A binder at this site on YafP, a putative N-acetyltransferase from Rhodobacterales, faces a chemically mixed surface. Strands run beside a helix in which glutamates sit among aliphatic residues, and the surrounding loops carry both kinds of charge. Covering the nonpolar parts also strips water from nearby polar groups, which then need new partners.

The target sequence is: MPWLPVVHSADEDLWFFSTIVIPAENVWVARDGSDVAGFVSANEGWLNHLYVDPGYWRRGIGSELLSEARADADELQLWTFQRNTDARRFYAAHGFDECELTDGQDNEERTPDVRMVWVRRR

The binder is a nanobody, starting from: QVQLQESGGGLVQAGESLRLSCAASGGTFRDYGLGWFRQAPGKEREFVASIRGRVDIIYAMDFVKGRFTISRDNSKNTLYLQMNSLKPEDTAVYYCAADSRGSRGYGASFFDYWGQGTQVTVSS

Modelled complex:
Amino acid sequence: MPWLPVVHSADEDLWFFSTIVIPAENVWVARDGSDVAGFVSANEGWLNHLYVDPGYWRRGIGSELLSEARADADELQLWTFQRNTDARRFYAAHGFDECELTDGQDNEERTPDVRMVWVRRR
Amino acid sequence: QVQLQESGGGLVQAGESLRLSCAASGGTFRDYGLGWFRQAPGKEREFVASIRGRVDIIYAMDFVKGRFTISRDNSKNTLYLQMNSLKPEDTAVYYCAADSRGSRGYGASFFDYWGQGTQVTVSS
Repeated sequence: MPWLPVVHSADEDLWFFSTIVIPAENVWVARDGSDVAGFVSANEGWLNHLYVDPGYWRRGIGSELLSEARADADELQLWTFQRNTDARRFYAAHGFDECELTDGQDNEERTPDVRMVWVRRR
Repeated sequence: QVQLQESGGGLVQAGESLRLSCAASGGTFRDYGLGWFRQAPGKEREFVASIRGRVDIIYAMDFVKGRFTISRDNSKNTLYLQMNSLKPEDTAVYYCAADSRGSRGYGASFFDYWGQGTQVTVSS
């Protein structure tokens, strides 16, 4: 799913994020034997990273990672670029709603983004 | 009915490593969520790490990140915890646990099968 790398560049290696241990974030790592297939990170209601290695796309790994990240959460939110239509479709299919569109002047990429929110029912 | 038995605990010095094993019998745990918990004297049982999902999705608490690695070998019906760079505060009874119900949580109440525990003691 090409939508995942847009939040963080495809050049940012899973090794970098999982090895450095992002402070104050929870990280879930998907492994297939010795291979790292993907990861998700979240902190204080924010889903900050969801990456699946392109060799593992279309196997449901992104959905499994998301399910783990929200297992103990009542709400999650994230930012993704408005042009990243695949990510927007993925999160919409998983119950996220688009809540806020920006022109992107305050983000590092200076690119229009959208905030998406999921809330656990009941 | 699955039964779990831990092994590999013992007395080690700070900075050393141990590998814990948890063997399952009476059934396979291939489809179960698996985890390690620990309980120090006078403290509540606390979550350490878990492995779940069709691929192995791994989660571990911050206090053990980079030092402990959870893994499993479904062909041997065995769960592992590799513990490196051990500290005296890691001293505890370590329990393996399994969730046969498909729960998605990290508290002890989400796990319905438990081993009897193995003691890990880390001296300074």

Numbering is sequential along each chain, without an antibody numbering scheme. All structures and binding outcomes here are computed predictions, not measurements.

Initially, the nanobody's CDR2 lies along a target strand, with D56 and I58 hydrogen bonded through their backbones to target R31 and V29. Binder V55, I57 and Y59 pack against neighboring target side chains, while R104 and Y106 of CDR3 reach target E68. Each step mutates the current lead, the best design so far, and is compared with it.

Step 1, D56N in CDR2, is computed to be strongly unfavorable. The aspartate bonds to target R31 through its backbone, which asparagine could also do, yet the variant has no reliable pose. The negative charge may help near that arginine or support the loop's shape, but the contacts do not settle this. The starting design remains the current lead.

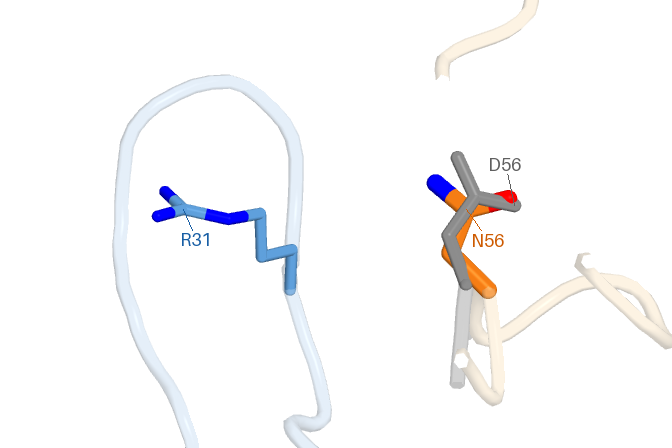
Binder D56N is overlaid on the earlier pose near target R31, with the old side chain gray, the new one orange and target residues blue. Each close-up shows one of several predicted models, with close polar atoms joined by dashes; only those that persist from model to model count as bonds in the text.

Step 2 combines I58T in CDR2 with Y106K in CDR3 and outperforms the current lead in silico. Threonine keeps the backbone bond to target V29 but gives up isoleucine's packing on target R31. Lysine trades tyrosine's hydrogen bonds to target W28 and E68 for a salt bridge with target D72. Charge pairing plausibly suits this acidic patch, although the two contributions cannot be separated. Both mutations are carried forward.

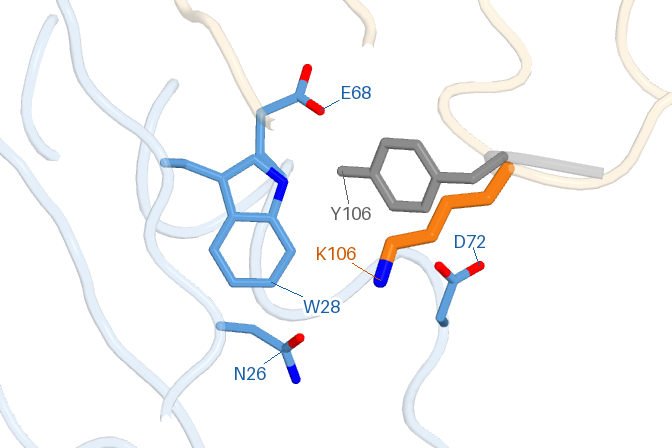
Binder Y106K is shown with target N26, W28, E68 and D72.

Step 3, T58V with Y59L in CDR2, underperforms in silico and is discarded. Binder T58 pairs with the backbone of target V29, while Y59 hydrogen bonds to target N26 and packs on N26, V27 and W28. Both replacements remove a hydroxyl, and leucine also lacks the ring. Either loss could matter, and the new placement is uncertain.

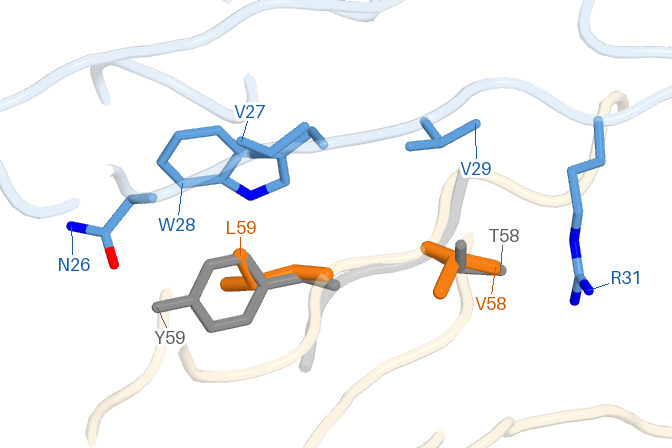
Binder T58V and Y59L are shown with target N26, V27, W28, V29 and R31.

In step 4, R104I in CDR3 is computed to be highly unfavorable, so arginine stays. It packs on target S67 and forms a salt bridge with target E68, whereas the variant cannot be placed with confidence. Lost charge pairing may contribute, as may a branched, nonpolar side chain sitting poorly in this loop.

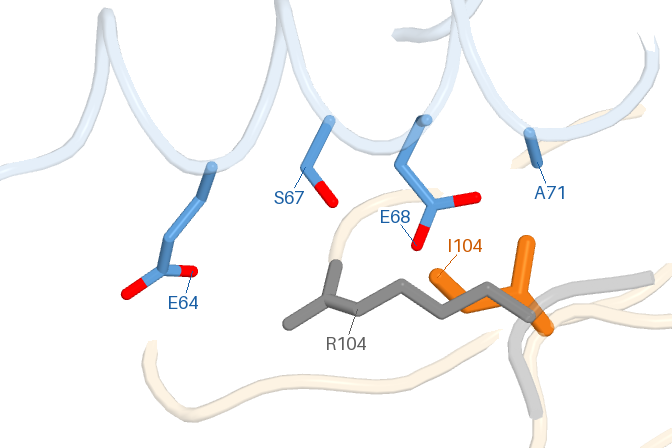
Binder R104I is shown with target E64, S67, E68 and A71.

Step 5, Y59R, underperforms by a wide margin in silico and is not kept. Arginine can donate hydrogen bonds, but no dependable pose emerges. A flexible, charged chain seems a poor substitute for a ring that rests on target W28 while presenting a hydroxyl toward target N26.

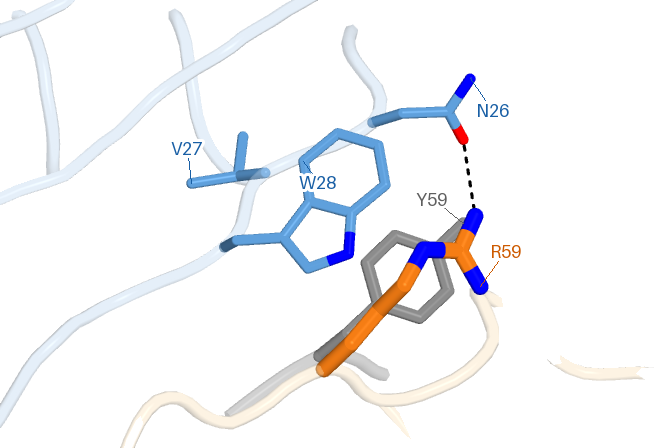
Binder Y59R is shown with target N26, V27 and W28.

For step 6, I57F in CDR2, the computed effect is strongly unfavorable. Isoleucine fits between the target's strand (W28, A30) and helix (E64, L65, E68). Phenylalanine is also hydrophobic, but its broad ring may not fit that space, and the predicted complex becomes unreliable. Binder I57 is retained.

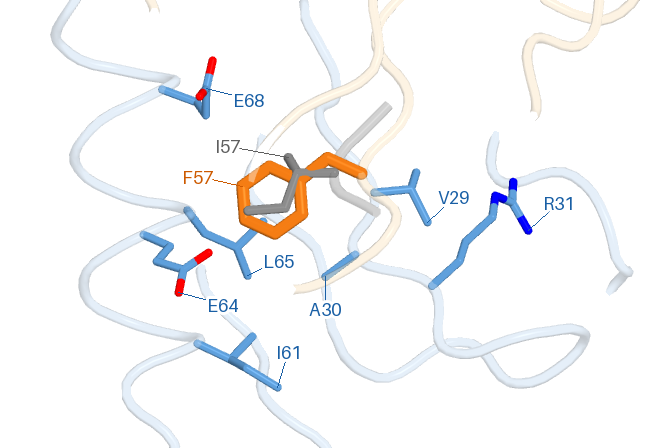
Binder I57F is overlaid on the earlier pose among target V29, A30, R31, I61, E64, L65 and E68.

Step 7 introduces V55L, T58A and Y59Q, which together greatly underperform in silico. These changes disturb CDR2 where it packs on target A30 and I61, pairs with V29 and meets N26 and W28. Losing the tyrosine ring is a plausible cause, given step 5, but without a credible pose none can be singled out. All are dropped.

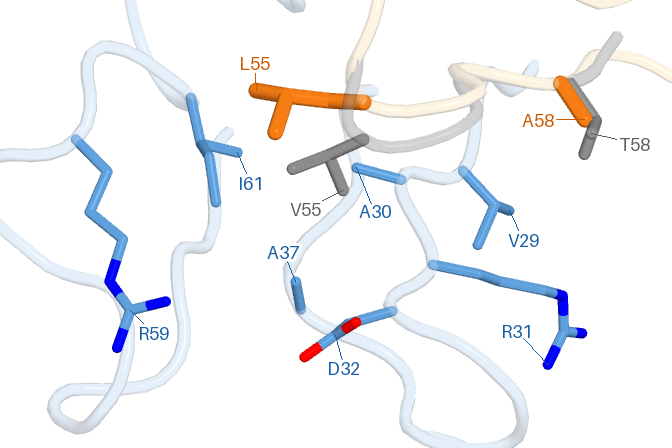
Binder V55L and T58A are shown with target V29, A30, R31, D32, A37, R59 and I61.

Step 8, comprising R54V, D56N and Y59V in CDR2, is computed to be very unfavorable and leaves the current lead in place. Binder R54 only grazes target E64, so valine has little direct contact to lose. However, D56N is already costly alone, and Y59V removes the ring beside target W28. Either could account for the unresolved pose.

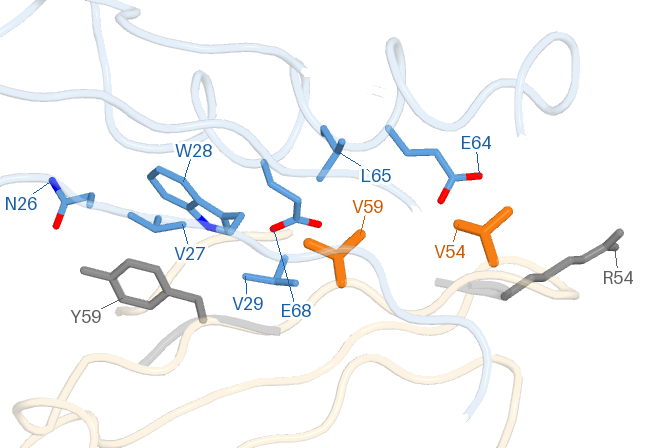
Binder Y59V and R54V are overlaid on the earlier pose with target N26, V27, W28, V29, E64, L65 and E68.

Step 9, G105R in CDR3, is computed to be favorable. Glycine makes only marginal contact with target D72. Arginine forms a salt bridge with it, packs on target A71 and D72, and hydrogen bonds to the A71 backbone. Its reach and positive charge appear well matched to the end of the helix, where backbone carbonyls lie beside an aspartate. This variant becomes the current lead.

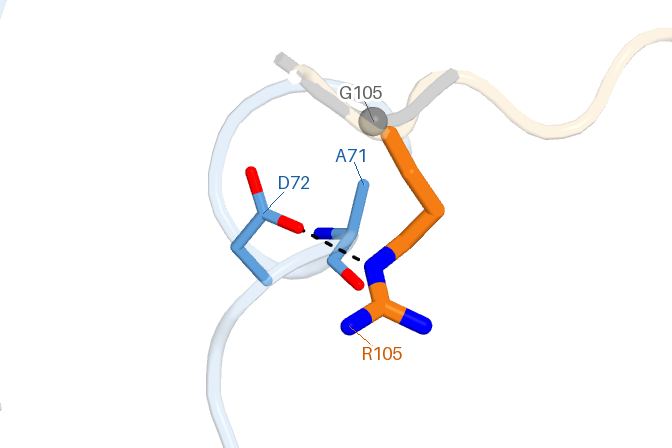
Binder G105R is shown with target A71 and D72.

In step 10, R105H underperforms in silico. Histidine hydrogen bonds to target D72 but loses the salt bridge, the packing and the bond to target A71. A new contact between framework K65 and target P23 does not compensate. Being shorter and mostly neutral, histidine probably cannot serve both of arginine's partners, and R105 stays.

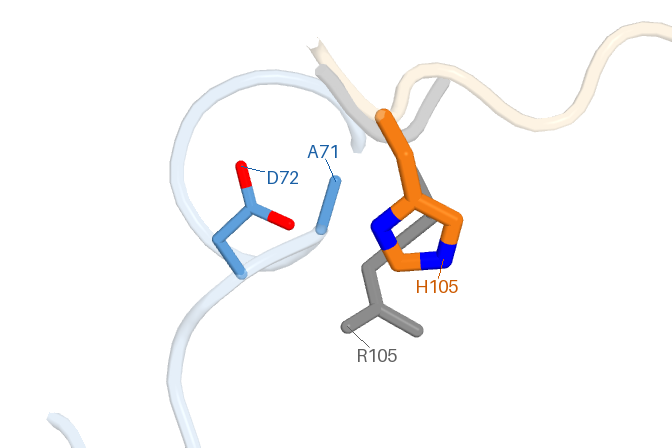
Binder R105H is shown with target A71 and D72.

Step 11 applies D56E, I57H and T58V, a combination computed to be strongly unfavorable and not adopted. It alters both residues that pair with the target backbone at R31 and V29, and puts a polar ring where isoleucine packs between strand and helix. That ring is a reasonable suspect, but no trustworthy pose is available to check it.

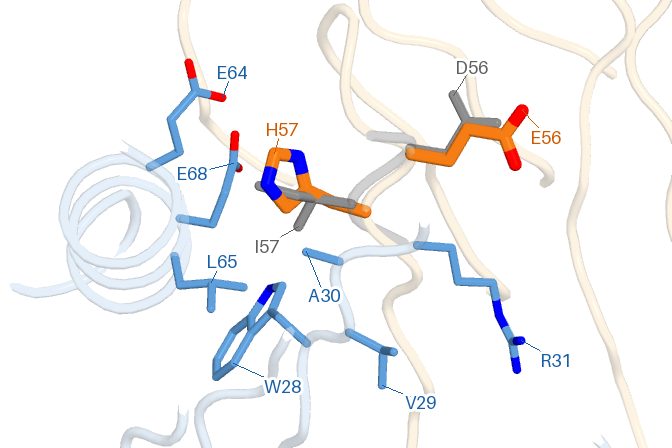
Binder I57H and D56E are shown with target W28, V29, A30, R31, E64, L65 and E68.

Step 12, R52H with I57H in CDR2, falls far behind the current lead in silico. Binder R52 packs on target E68 and forms a salt bridge with it, which histidine is unlikely to preserve. The recurrence of I57H again suggests a poor fit near target L65, although it is not isolated and the pose is uncertain. Neither mutation is kept.

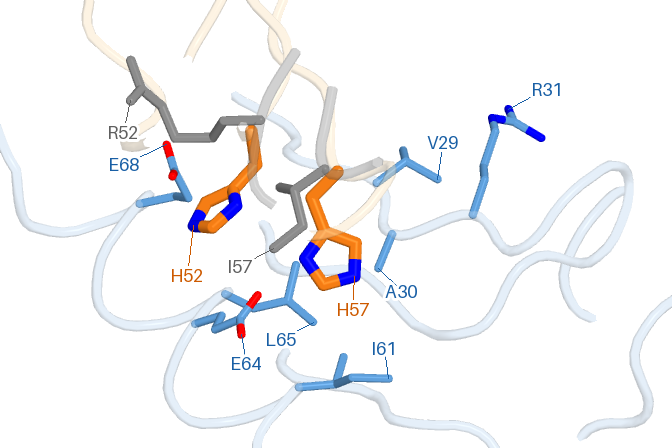
Binder I57H and R52H are overlaid on the earlier pose with target V29, A30, R31, I61, E64, L65 and E68.

Step 13, Y59D, is computed to be highly unfavorable. Aspartate is too short to reproduce tyrosine's packing on target N26 and W28, and the model finds no convincing placement. Since either charge is costly here, the neutral aromatic side chain itself seems to matter, and it is retained.

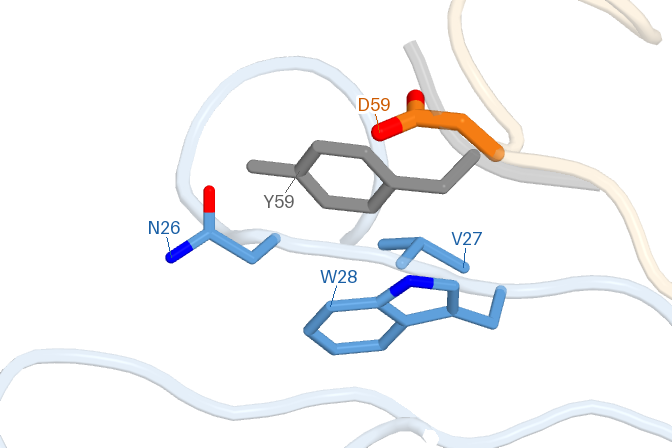
Binder Y59D is shown with target N26, V27 and W28.

Step 14 brings together R52Q, V55F and R104G and outperforms the current lead in silico. Where valine packs on target A30 and I61, phenylalanine spreads across target R31, D32, Y56, R59 and I61. The backbone bond to target R31 also passes from binder D56 to F55. Binder Q52 replaces a salt bridge to target E68 with a hydrogen bond, while G104 gives up its own bridge and only brushes the surface. Elsewhere, binder R54 gains a salt bridge with target E64, and K106 a backbone hydrogen bond to target D72.

The broader aromatic packing may offset the lost charge pairs, though no mutation is tested alone. The arginine at binder position 104 is dispensable in this setting, so step 4 may reflect isoleucine's shape or the lack of compensating changes. All three mutations are carried forward.

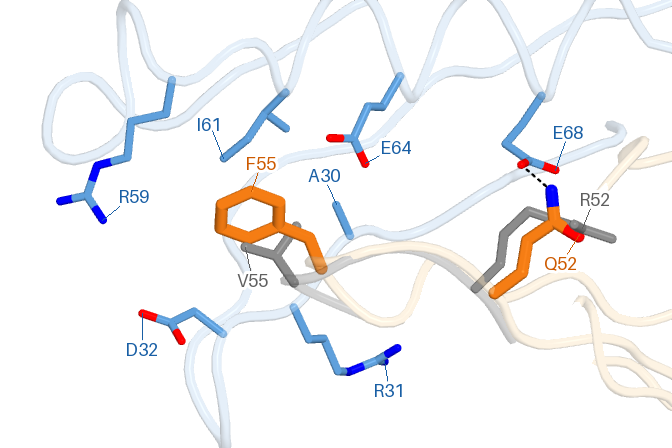
Binder V55F and R52Q are shown with target A30, R31, D32, R59, I61, E64 and E68.

Step 15, F29I in CDR1 with G102Q and S109E in CDR3, is computed to be favorable and gives a new current lead. None of these positions touches the target consistently, before or after. An effect on loop conformation is possible, but the contacts do not explain the gain.

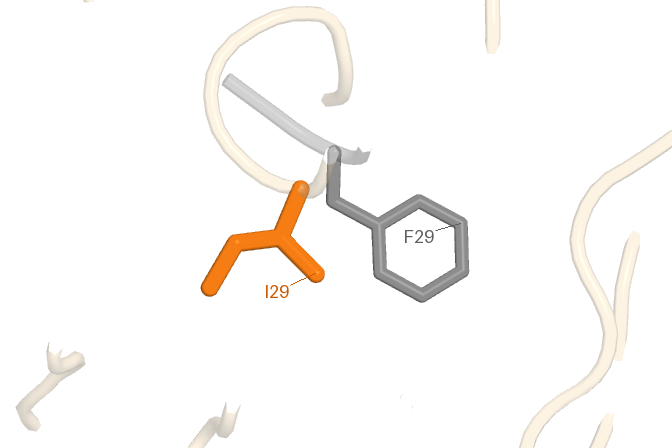
Binder F29I is shown, with no target residue close enough to draw.

In step 16, F55L, D56T and K106A underperform severely in silico and are set aside. Leucine shrinks the side chain that spans target R31, Y56 and I61, and alanine removes the charge paired with target D72. Binder D56 now touches the target only lightly, though step 1 cautions against assuming it is free to change. With no reliable pose, the loss cannot be apportioned.

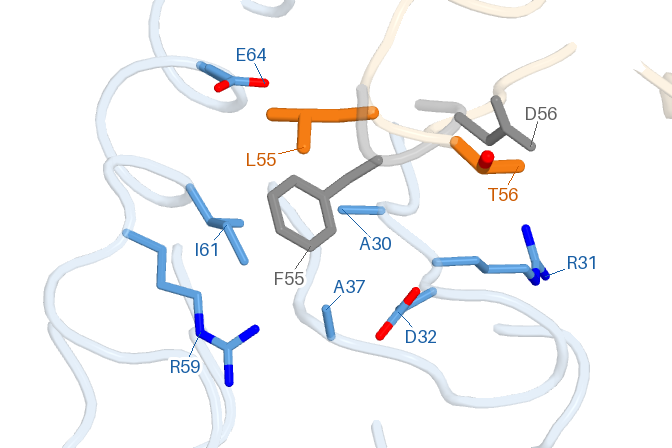
Binder F55L and D56T are overlaid on the earlier pose with target A30, R31, D32, A37, R59, I61 and E64.

Step 17, I57P, is computed to be strongly unfavorable and is rejected. The nanobody adopts a different pose, in which proline has no persistent target contact. Proline lacks isoleucine's reach into the space between strand and helix, and its constrained backbone probably also distorts the adjacent strand pairing.

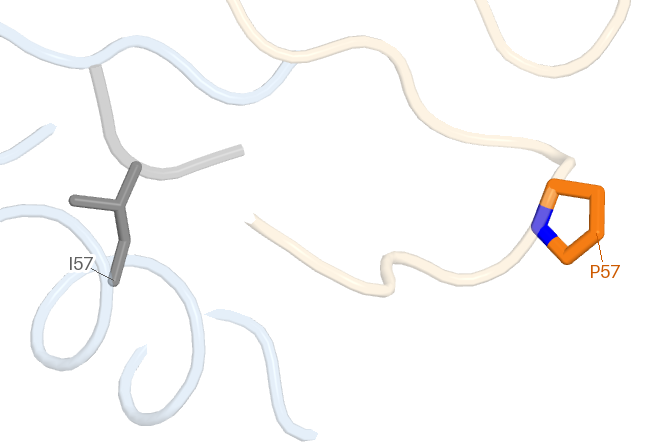
Binder I57P is shown with the old binder laid onto the new pose and no target residue close enough to draw.

The best design overall comes from step 15 and carries F29I, R52Q, V55F, I58T, G102Q, R104G, G105R, Y106K and S109E. It far outperforms the starting nanobody in silico, with a confidently predicted interface.

Its sequence is: QVQLQESGGGLVQAGESLRLSCAASGGTIRDYGLGWFRQAPGKEREFVASIQGRFDITYAMDFVKGRFTISRDNSKNTLYLQMNSLKPEDTAVYYCAADSRQSGRKGAEFFDYWGQGTQVTVSS

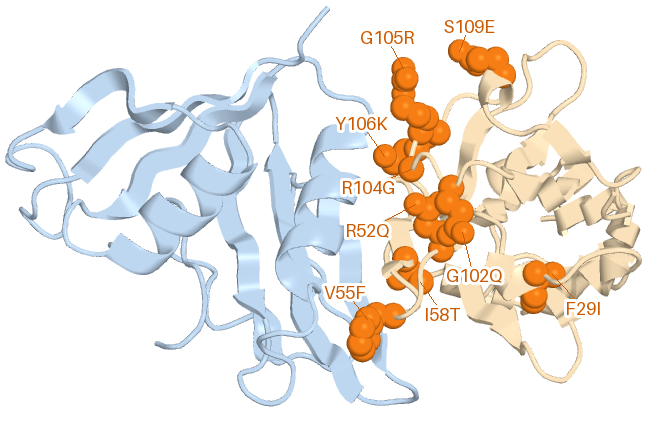
The final complex is shown with the target pale blue, the binder pale orange and side chains that differ from the start as orange spheres.

For this target, the predictions favor a CDR2 that pairs with the strand backbone, through binder F55 to target R31 and binder T58 to target V29. Binder position 57 calls for a branched aliphatic side chain between strand and helix, and position 59 for tyrosine against target N26 and W28. Phenylalanine at 55 appears to suit the patch around target I61, although its support comes from combined mutations.

Around this core, the predictions favor long, positive side chains at binder positions 105 and 106 facing target D72, with the clearest evidence for R105. In the best design, binder R54 pairs with target E64, neutral Q52 suffices at target E68, and framework K65 bonds to the backbone of target E25. The changes predicted to be best avoided are rings at binder position 57, whether aromatic or proline, loss of the tyrosine at 59, asparagine at 56, isoleucine at 104 and histidine in place of arginine at 105.